# Designing a minibinder for NAD(P)H-dependent oxidoreductase subunit E

Target: MTVLSEHILEEIRDLPSKFPQPRSAVMPALDLAQEELGHLTPEAMTEVAHELQLDPGYVEGVATFYTLFHLAPTGKHRFYVCTNLSCMLRGADDVVARLKSEIGVHEPGEVSKDGLFSYEEVECLGACEYAPMCRVDHAYHYDLTPDSIARLVAERRNGGSAVAAPKKARAPRKRKADA

Starting binder: SLSPADRENIARDYEELERIYREFKARKDAGELSAEIAADFAMRFFNTVLEMAALTMSPEELEKYRQEFESALSRMSLESKIDLMELMYDEIFN

Folding the sequences together gives this model.
């Protein structure tokens, strides 16, 4: 049988429809595979290539680049900040303002001058009780304040990547049924 | 943490990555890419990423990644090589 779960294979199969060019789905697909397995294996990469109907060499090349770039101390740090209505009511605008100031950008998607930082505004799905929140370096950070997001930036300016980021400060102790 | 000299070297590496991509894009827009030329751009780009990773990875590990990338690259169509360049640039700068 496959090394990736059927649920993950279904998510991968659905990814190409979300992009202008279906081959752009490779990075998100490899991210899903790595999240499930904790690492990328030749078998998983083959399954990804099969589901995406892409050149296996292309997927292997992308995986090699992805692994190397995200292990280097200079990896890009992209903040995904929840700014839906519920998050804004809890102060997400103040957190975004501080983030923009700390990394030196004015608009979502803009890359900082040192090439290290950018941010995106996203709608929060299913985690609004932990707002303000963000994701950076594949890790979620909850109950943010302007000071705490500034610390996340400072840690990453000093060469700290998400690899060394603390495990979730709290297990999802409020892993509530859907709210 | 990174020394000031390391940070400066990394900044130069980012500038180099952008320069390689601009050259690649100019050749692509001019219709001047062959599979061999596209592979050369991809290897130059990847080698610059390897230089950044050399701060934390052994030469033996870096050579393994280089060989894996080169092998995968040699098996790609021209279109896949172009797509790879676009993807690598986008991941680093977007």
């Amino acid at each position: 049988m496959t090394v990736l779960s059927e649920h993950i294979l279904e998510e991968i199969r659905d990814l190409p429809s979300k992009f202008p060019q279906p081959r752009s789905a490779v990075m998100p697909a490899l991210d899903l595979a790595q999240e499930e397995l904790g690492h990328l294996t030749p078998e998983a990469m083959t399954e990804v290539a099969h589901e995406l109907q892409l050149d296996p060499g292309y997927v292997e090349g992308v995986a090699t680049f992805y692994t190397l770039f995200h292990l280097a101390p200079t990896g890009k740090h992209r903040f995904y900040v929840c700014t839906n209505l519920s998050c804004m009511l809890r102060g997400a605008d103040d957190v975004v303002a501080r983030l923009k100031s700390e990394i030196g950008v004015h608009e979502p998607g803009e890359v900082s001058k040192d090439g290290l930082f950018s941010y995106e505004e996203v709608e929060c799905l299913g985690a609004c009780e932990y707002a303000p929140m963000c994701r950076v370096d594949h890790a979620y950070h909850y109950d943010l304040t302007p000071d705490s997001i500034a610390r996340l930036v400072a840690e990453r300016r000093n060469g700290g990547s998400a690899v060394a980021a603390p495990k979730k400060a709290r297990a999802p102790r409020k892993r509530k049924a859907d709210a | 943490s990174l020394s000031p000299a390391d940070r400066e070297n990394i900044a130069r590496d980012y500038e180099e990555l952008e320069r390689i991509y601009r050259e690649f894009k100019a050749r692509k827009d001019a219709g001047e890419l062959s599979a061999e030329i596209a592979a050369d751009f991809a290897m130059r780009f990847f080698n610059t990423v390897l230089e950044m990773a050399a701060l934390t990875m052994s030469p033996e590990e870096l050579e393994k990644y280089r060989q894996e990338f080169e092998s995968a690259l040699s098996r790609m169509s021209l279109e896949s090589k172009i797509d790879l360049m676009e993807l690598m640039y986008d991941e680093i700068f977007n």

All structures and binding outcomes here are computed, not measured.

## Helices 3 and 4

Binder Tyr65 lies against target Thr67 and Leu68, and binder Phe69 against target Gly61. Binder Asp83 pairs with target Arg23, while Phe93 has no steady partner. How does Y65D/F69H/D83E/F93A affect recognition?

Predicted recognition suffers badly, and no reliable pose emerges. Replacing two aromatic rings with polar groups probably costs packing, though simultaneous mutations share the blame. The starting binder remains the running best.

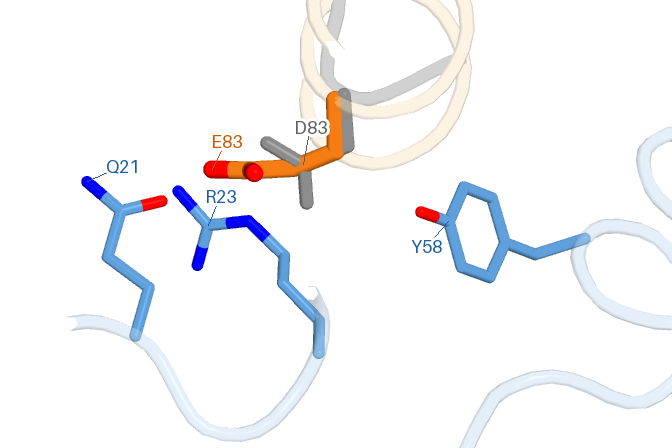
D83E, overlaid on the earlier pose near target Arg23 and Tyr58, with the old side chain gray, the new orange and the target blue. Only one of the repeated predictions is pictured each time, with dashes for its possible hydrogen bonds; the description keeps to bonds found in a majority of the models.

Binder Glu91 touches target Met27, Phe65 and Phe69 and hydrogen-bonds to target His70. Binder Glu68 grazes target Thr64, while Lys25 and Arg27 make no steady contact. Is a colleague right that K25R/R27A/E68R/E91T binds more poorly?

No, it is predicted to bind more strongly and becomes the running best. Arg68 settles against target Thr64. Thr91 keeps the nonpolar contacts and trades target His70 for packing and a backbone hydrogen bond with target His138. Removing a charge from this greasy patch may help.

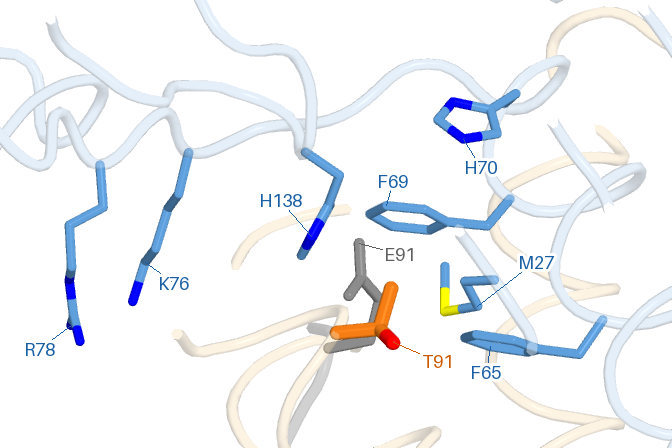
E91T among target Met27, Phe65, Phe69 and His138.

Binder Phe46, Leu87 and Ile92 all meet target Phe65, and binder Phe69 covers target Gly61. Would F46Y/F69H/L87W/I92Y compromise the hold?

Yes, severely, in the prediction. Tyr46 and His69 hydrogen-bond to target Thr64, and Trp87 reaches target Tyr66, but Tyr92 loses target Phe69 and Thr91 loses its backbone bond. Added polar contacts apparently cannot make up for disturbed packing.

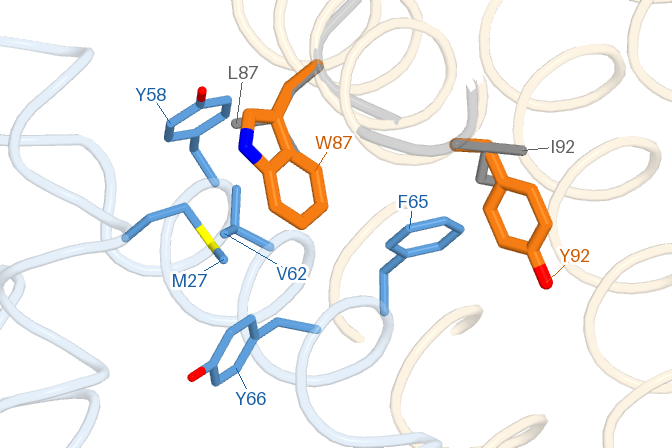
L87W/I92Y near target Met27, Val62, Phe65 and Tyr66.

## The surface from target Gly57 to Leu68

Binder Val49 and Leu50 press on target Leu68, binder Ala72 on target Glu60, and binder Met76 on target Gly57 and Tyr58. What does V49A/L50Y/A72L/M76N do to recognition?

Modelled recognition falls sharply, with no dependable pose. Shrinking one nonpolar side chain, enlarging two and making another polar may spoil the fit at several points.

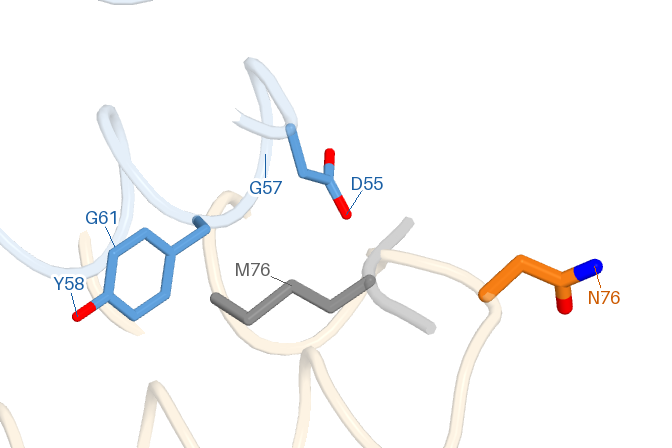
M76N, overlaid on the earlier pose beside target Gly57 and Tyr58.

Binder Phe46 covers target Thr64, Phe65 and Leu68, Met76 touches target Tyr58, and Asp83 pairs with target Arg23. Binder Asn94 makes backbone hydrogen bonds with target Tyr80 and Arg135. Is F46Y/M76I/D83E/N94F the weaker binder?

Yes, it is predicted to be weaker. Tyr46 bonds to the backbone of target Thr64, but Ile76 loses target Tyr58, Phe94 loses target Arg135, and Glu83 drops the salt bridge. That pairing may depend on length as well as charge.

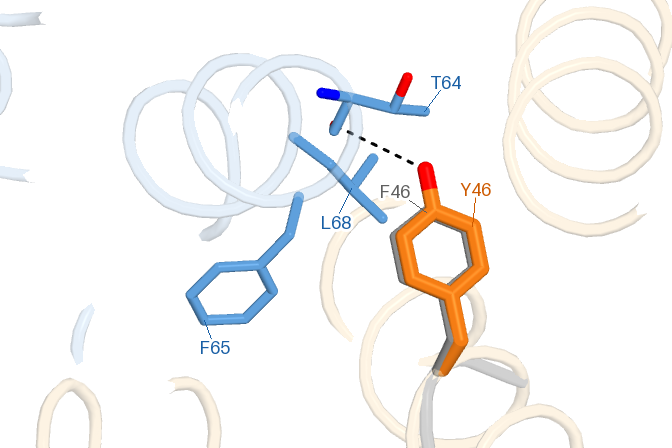
F46Y beside target Thr64, Phe65 and Leu68.

Binder Leu87 nestles against target Met27, Val62 and Phe65. Met76 rests on target Gly57 and Tyr58, and Asn94 bonds to target Tyr80 and Arg135. Would M76R/L87I/N94V loosen the hold?

Yes, the computed hold is far looser. Arg76 pairs with target Asp55 but leaves target Tyr58, and Val94 only brushes its partners. Ile87 exchanges target Met27 and Phe65 for Tyr58, suggesting that branching matters even between isomers.

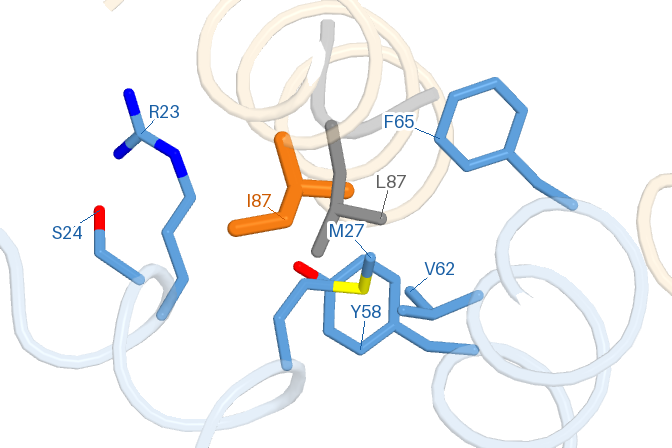
L87I near target Met27, Tyr58, Val62 and Phe65.

Binder Arg68 leans on target Thr64, Phe69 covers target Gly61, and Ser77 skims target Asp55. How does recognition respond to R68K/F69L/S77N?

It is predicted to be much poorer, with no trustworthy pose. Glycine leaves a flat patch on a helix, which a phenyl ring may cover better than leucine can.

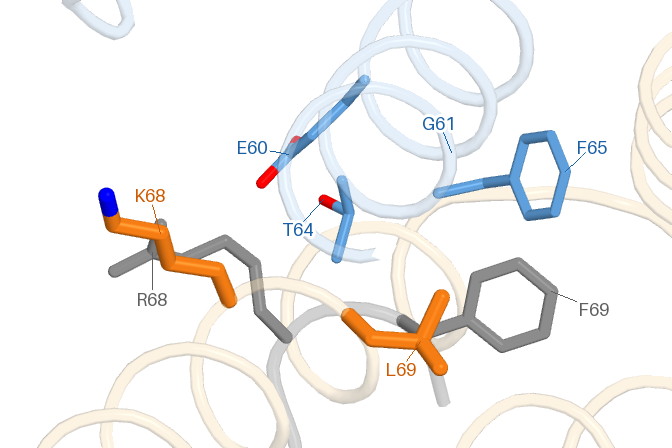
R68K/F69L, overlaid on the earlier pose near target Glu60, Gly61 and Thr64.

Binder Leu50 touches target Leu68, Ala72 touches target Glu60, and Leu87 and Met88 share target Phe65. Should we expect poorer binding from L50R/A72L/L87M/M88Q?

Yes, predicted binding is far poorer, and the pose is unresolved. Arginine and glutamine would bring polar groups against nonpolar partners, a plausible penalty.

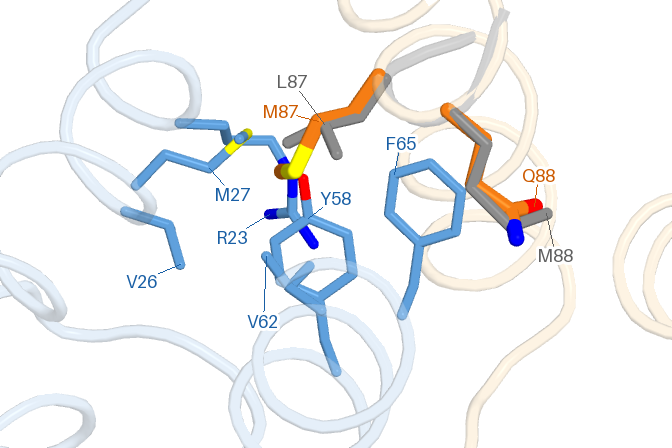
L87M/M88Q, overlaid on the earlier pose near target Met27, Val62 and Phe65.

## The binder's ends and helix 2

Binder Pro4 has no steady contact, and Arg7 grazes target Leu116. Near the other end, Thr91 meets target Met27, Phe65, Phe69 and His138. Would P4E/R7L/T91Y compromise the hold?

Unlikely: the predicted hold tightens, and this variant becomes the running best. Tyr91 retains that packing, adds target Tyr66 and His70, and hydrogen-bonds to the latter. Its ring seems well suited to these aromatic neighbors. The other end may contribute too: Leu7 lies against target Val111 and Lys113, Glu4 brushes that lysine, and binder Leu2 bonds to its backbone.

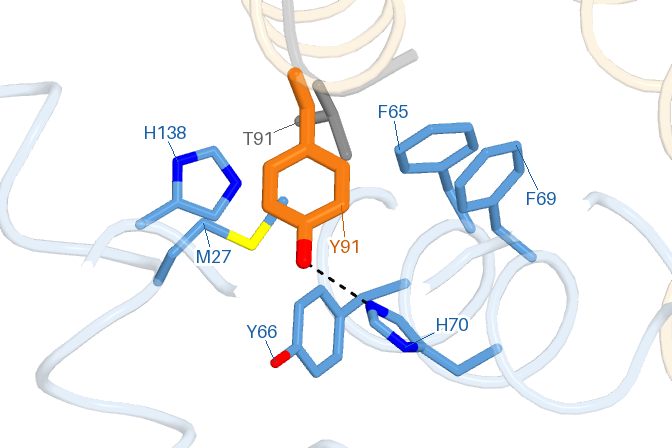
T91Y among target Phe65, Tyr66, Phe69, His70 and His138.

Binder Leu2 contacts target Pro73 and Lys113, Thr56 also meets target Pro73, and Ile92 touches target Phe65 and Phe69. What is the effect of L2Y/T56Y/I92M on recognition?

Predicted recognition suffers, and the binder shifts. Met92 keeps both partners and Tyr56 gains contacts along target Leu68 to Ala72, but Tyr2 loses target Lys113. The bulkier rings may displace the amino end.

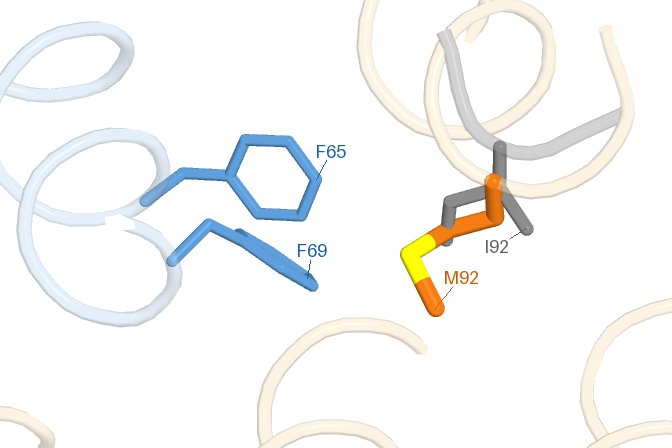
I92M beside target Phe65 and Phe69.

Binder Leu50, Ala53 and Tyr65 surround target Leu68. Does L50W/A53L/Y65M bind more poorly than the running best?

Yes, far more poorly by prediction. Leu53 and Met65 still reach target Leu68, but Trp50 finds no steady partner, the pose moves, and binder Leu2 comes away. Extra bulk on helix 2 probably crowds this site.

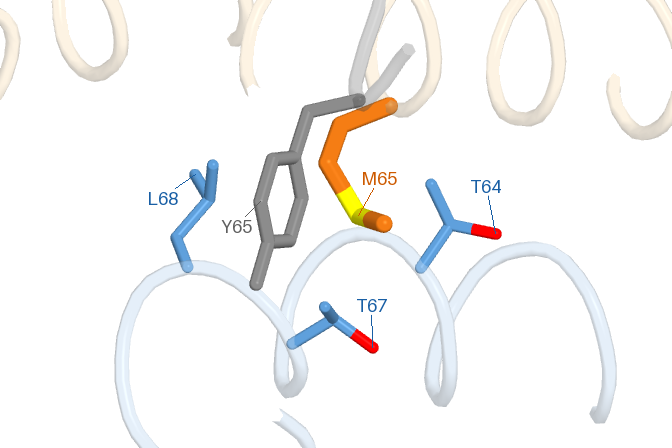
Y65M near target Thr64, Thr67 and Leu68.

## Salt bridges and neighboring packing

Binder Arg68 and Asp83 form salt bridges with target Glu60 and Arg23, respectively. Met76 touches target Gly57 and Tyr58, and Leu87 touches target Met27 and Val62. Would R68W/M76A/D83Q/L87I weaken the hold?

Yes, it is expected to weaken. Trp68 reaches target Met45 and Ile87 adds target Tyr58, but both salt bridges vanish and Ala76 misses that tyrosine. The new packing seems insufficient compensation.

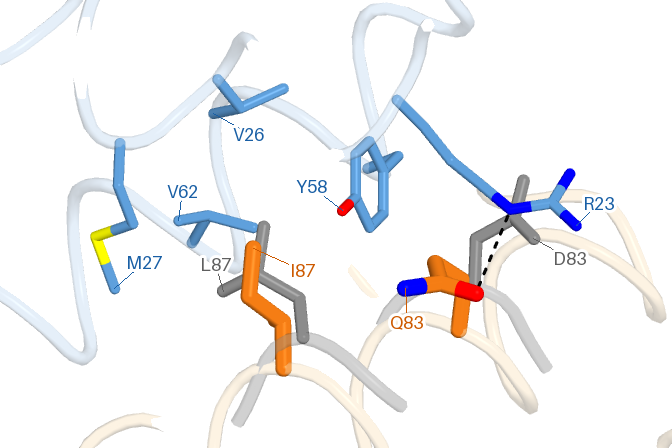
D83Q/L87I near target Arg23, Met27, Tyr58 and Val62.

Binder Leu2 and Thr56 flank target Pro73, Ala53 meets target Leu68 and Ala72, and Leu87 meets target Met27 and Val62. How does L2D/A53W/T56F/L87A change recognition?

Computed recognition drops steeply in a shifted pose. Trp53 touches target Leu68 and Phe69, but Asp2 and Phe56 leave target Pro73, and Ala87 makes only glancing contact. Crowding at helix 2 and a gap at helix 4 are plausible causes.

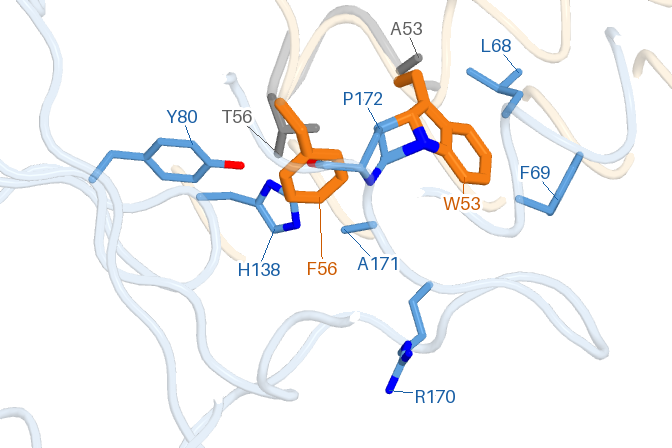
A53W/T56F near target Leu68 and Phe69.

Binder Ala53 sits against target Leu68 and Ala72, Leu55 against target Pro73, and Met88 against target Phe65. Is A53E/L55W/M88V a poorer binder?

Yes, the prediction is much worse. Val88 adds target Phe69, but the pose shifts, Glu53 moves to target Leu71, and Trp55 loses steady contact. All three larger residues tried at 53 accompany a displaced binder, suggesting little room there.

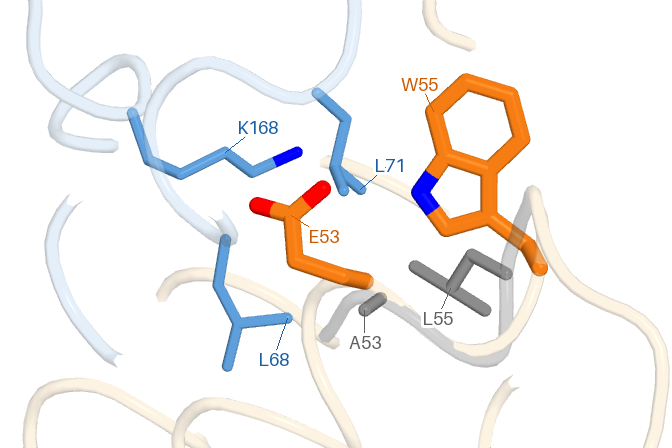
A53E/L55W near target Leu68 and Leu71.

## Helix 4 and the target's aromatic cluster

Binder Met88, Tyr91 and Ile92 gather around target Phe65, while Leu2 holds target Pro73 and Lys113. Would L2M/M88W/Y91T/I92V compromise the hold?

Yes, the modelled hold weakens greatly. The binder shifts and Met2 moves to target Tyr80. Trp88 and Val92 keep the old partners, but Thr91 retains only target Phe65. Losing the ring's broad contact likely contributes.

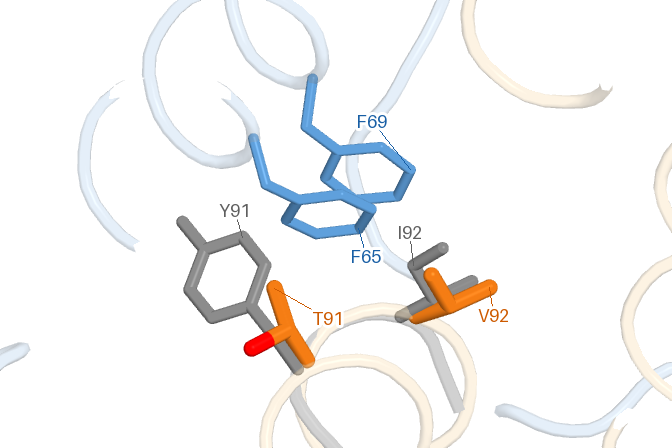
Y91T/I92V beside target Phe65 and Phe69.

Binder Tyr14 hydrogen-bonds to the backbone of target Thr74, and Arg75 pairs with target Glu60. Met76 touches target Gly57 and Tyr58, and Ile92 touches target Phe65 and Phe69. What does Y14P/R75Y/M76A/I92F mean for recognition?

Predicted recognition declines, and the pose changes. Tyr75 swaps the salt bridge for a hydrogen bond, Ala76 loses target Tyr58, and Phe92 loses target Phe69. Pro14 makes no steady contact and may also distort helix 1.

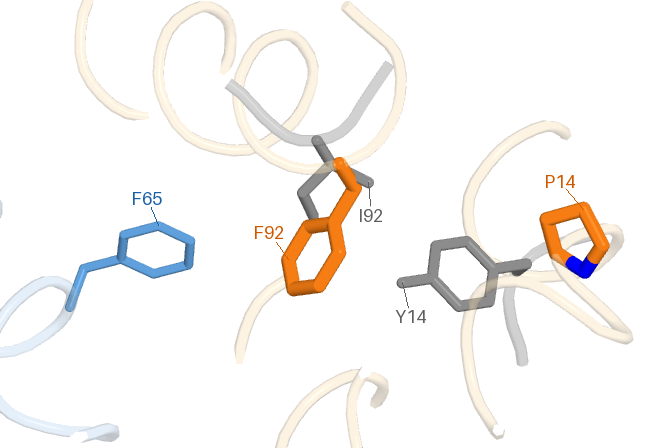
Y14P/I92F, with target Phe65.

Binder Leu7 rests on target Val111 and Lys113, Arg68 pairs with target Glu60, and Tyr91 bonds to target His70. Is it true that L7R/R68L/Y91E binds more poorly?

Yes, according to the prediction. Arg7 moves to target Arg157, Leu68 loses the salt bridge, and Glu91 gives up target Tyr66, His70 and His138. A carboxylate again seems ill suited to this patch.

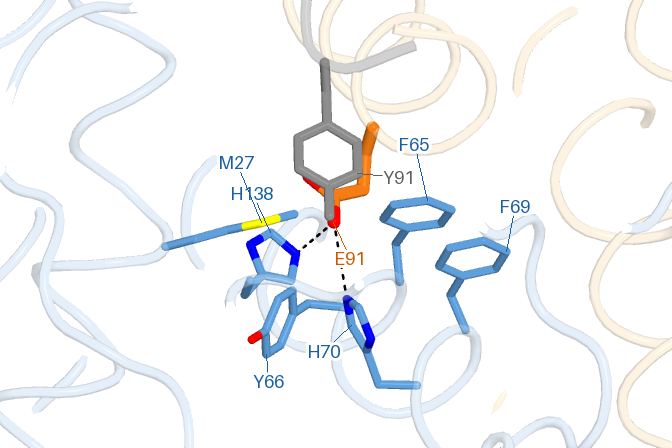
Y91E near target Met27, Phe65, Phe69 and His70.

Binder Phe69 covers target Gly61 and Thr64, Asp90 has no steady partner, and Tyr91 spans the target's aromatic cluster. Would F69I/D90E/Y91D loosen the hold?

Yes, the predicted loss is large, and no convincing pose remains. Removing both rings and placing a charge beside nonpolar residues probably undermines the packing.

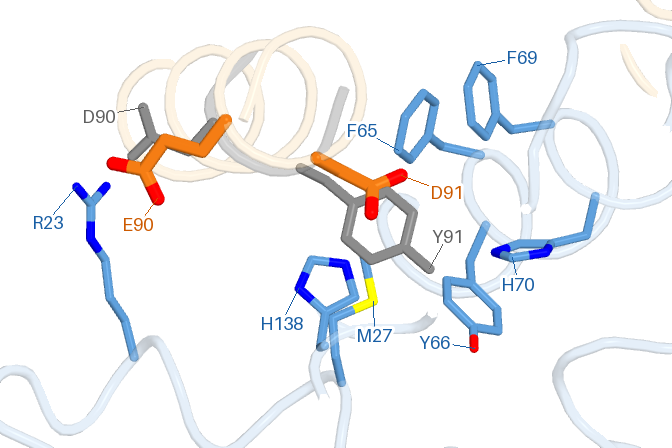
D90E/Y91D, overlaid on the earlier pose near target Arg23, Phe65 and His70.

## What the target asks of a binder

The best design overall combines K25R/R27A/E68R/E91T with P4E/R7L/T91Y and has a confidently predicted interface.

Final binder: SLSEADLENIARDYEELERIYREFRAAKDAGELSAEIAADFAMRFFNTVLEMAALTMSPEELEKYRQRFESALSRMSLESKIDLMELMYDYIFN

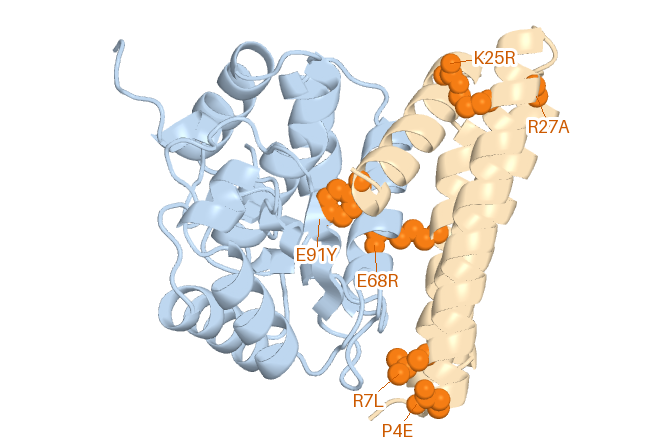
The final complex, with the target pale blue, the binder pale orange and side chains that differ from the start as orange spheres.

Because mutations always came in groups, each position's role is inferred. The predictions favor a close-fitting nonpolar core: binder Phe46, Val49, Leu50, a small Ala53 and Tyr65 around target Leu68, with binder Phe69 over target Gly61. On helix 4, they favor Leu87 against target Met27 and Val62, Met88 and Ile92 against target Phe65, and Tyr91 filling the aromatic cluster while bonding to target His70.

At the edges, they favor binder Arg68 and Arg75 opposite target Glu60, Asp83 opposite target Arg23, and Met76 on target Tyr58. Leucines at binder positions 2 and 7 extend the interface to target Lys113.

They disfavor added bulk on helix 2, acidic residues at binder position 91, replacement of binder Phe69, and new polar contacts gained at the expense of nonpolar packing.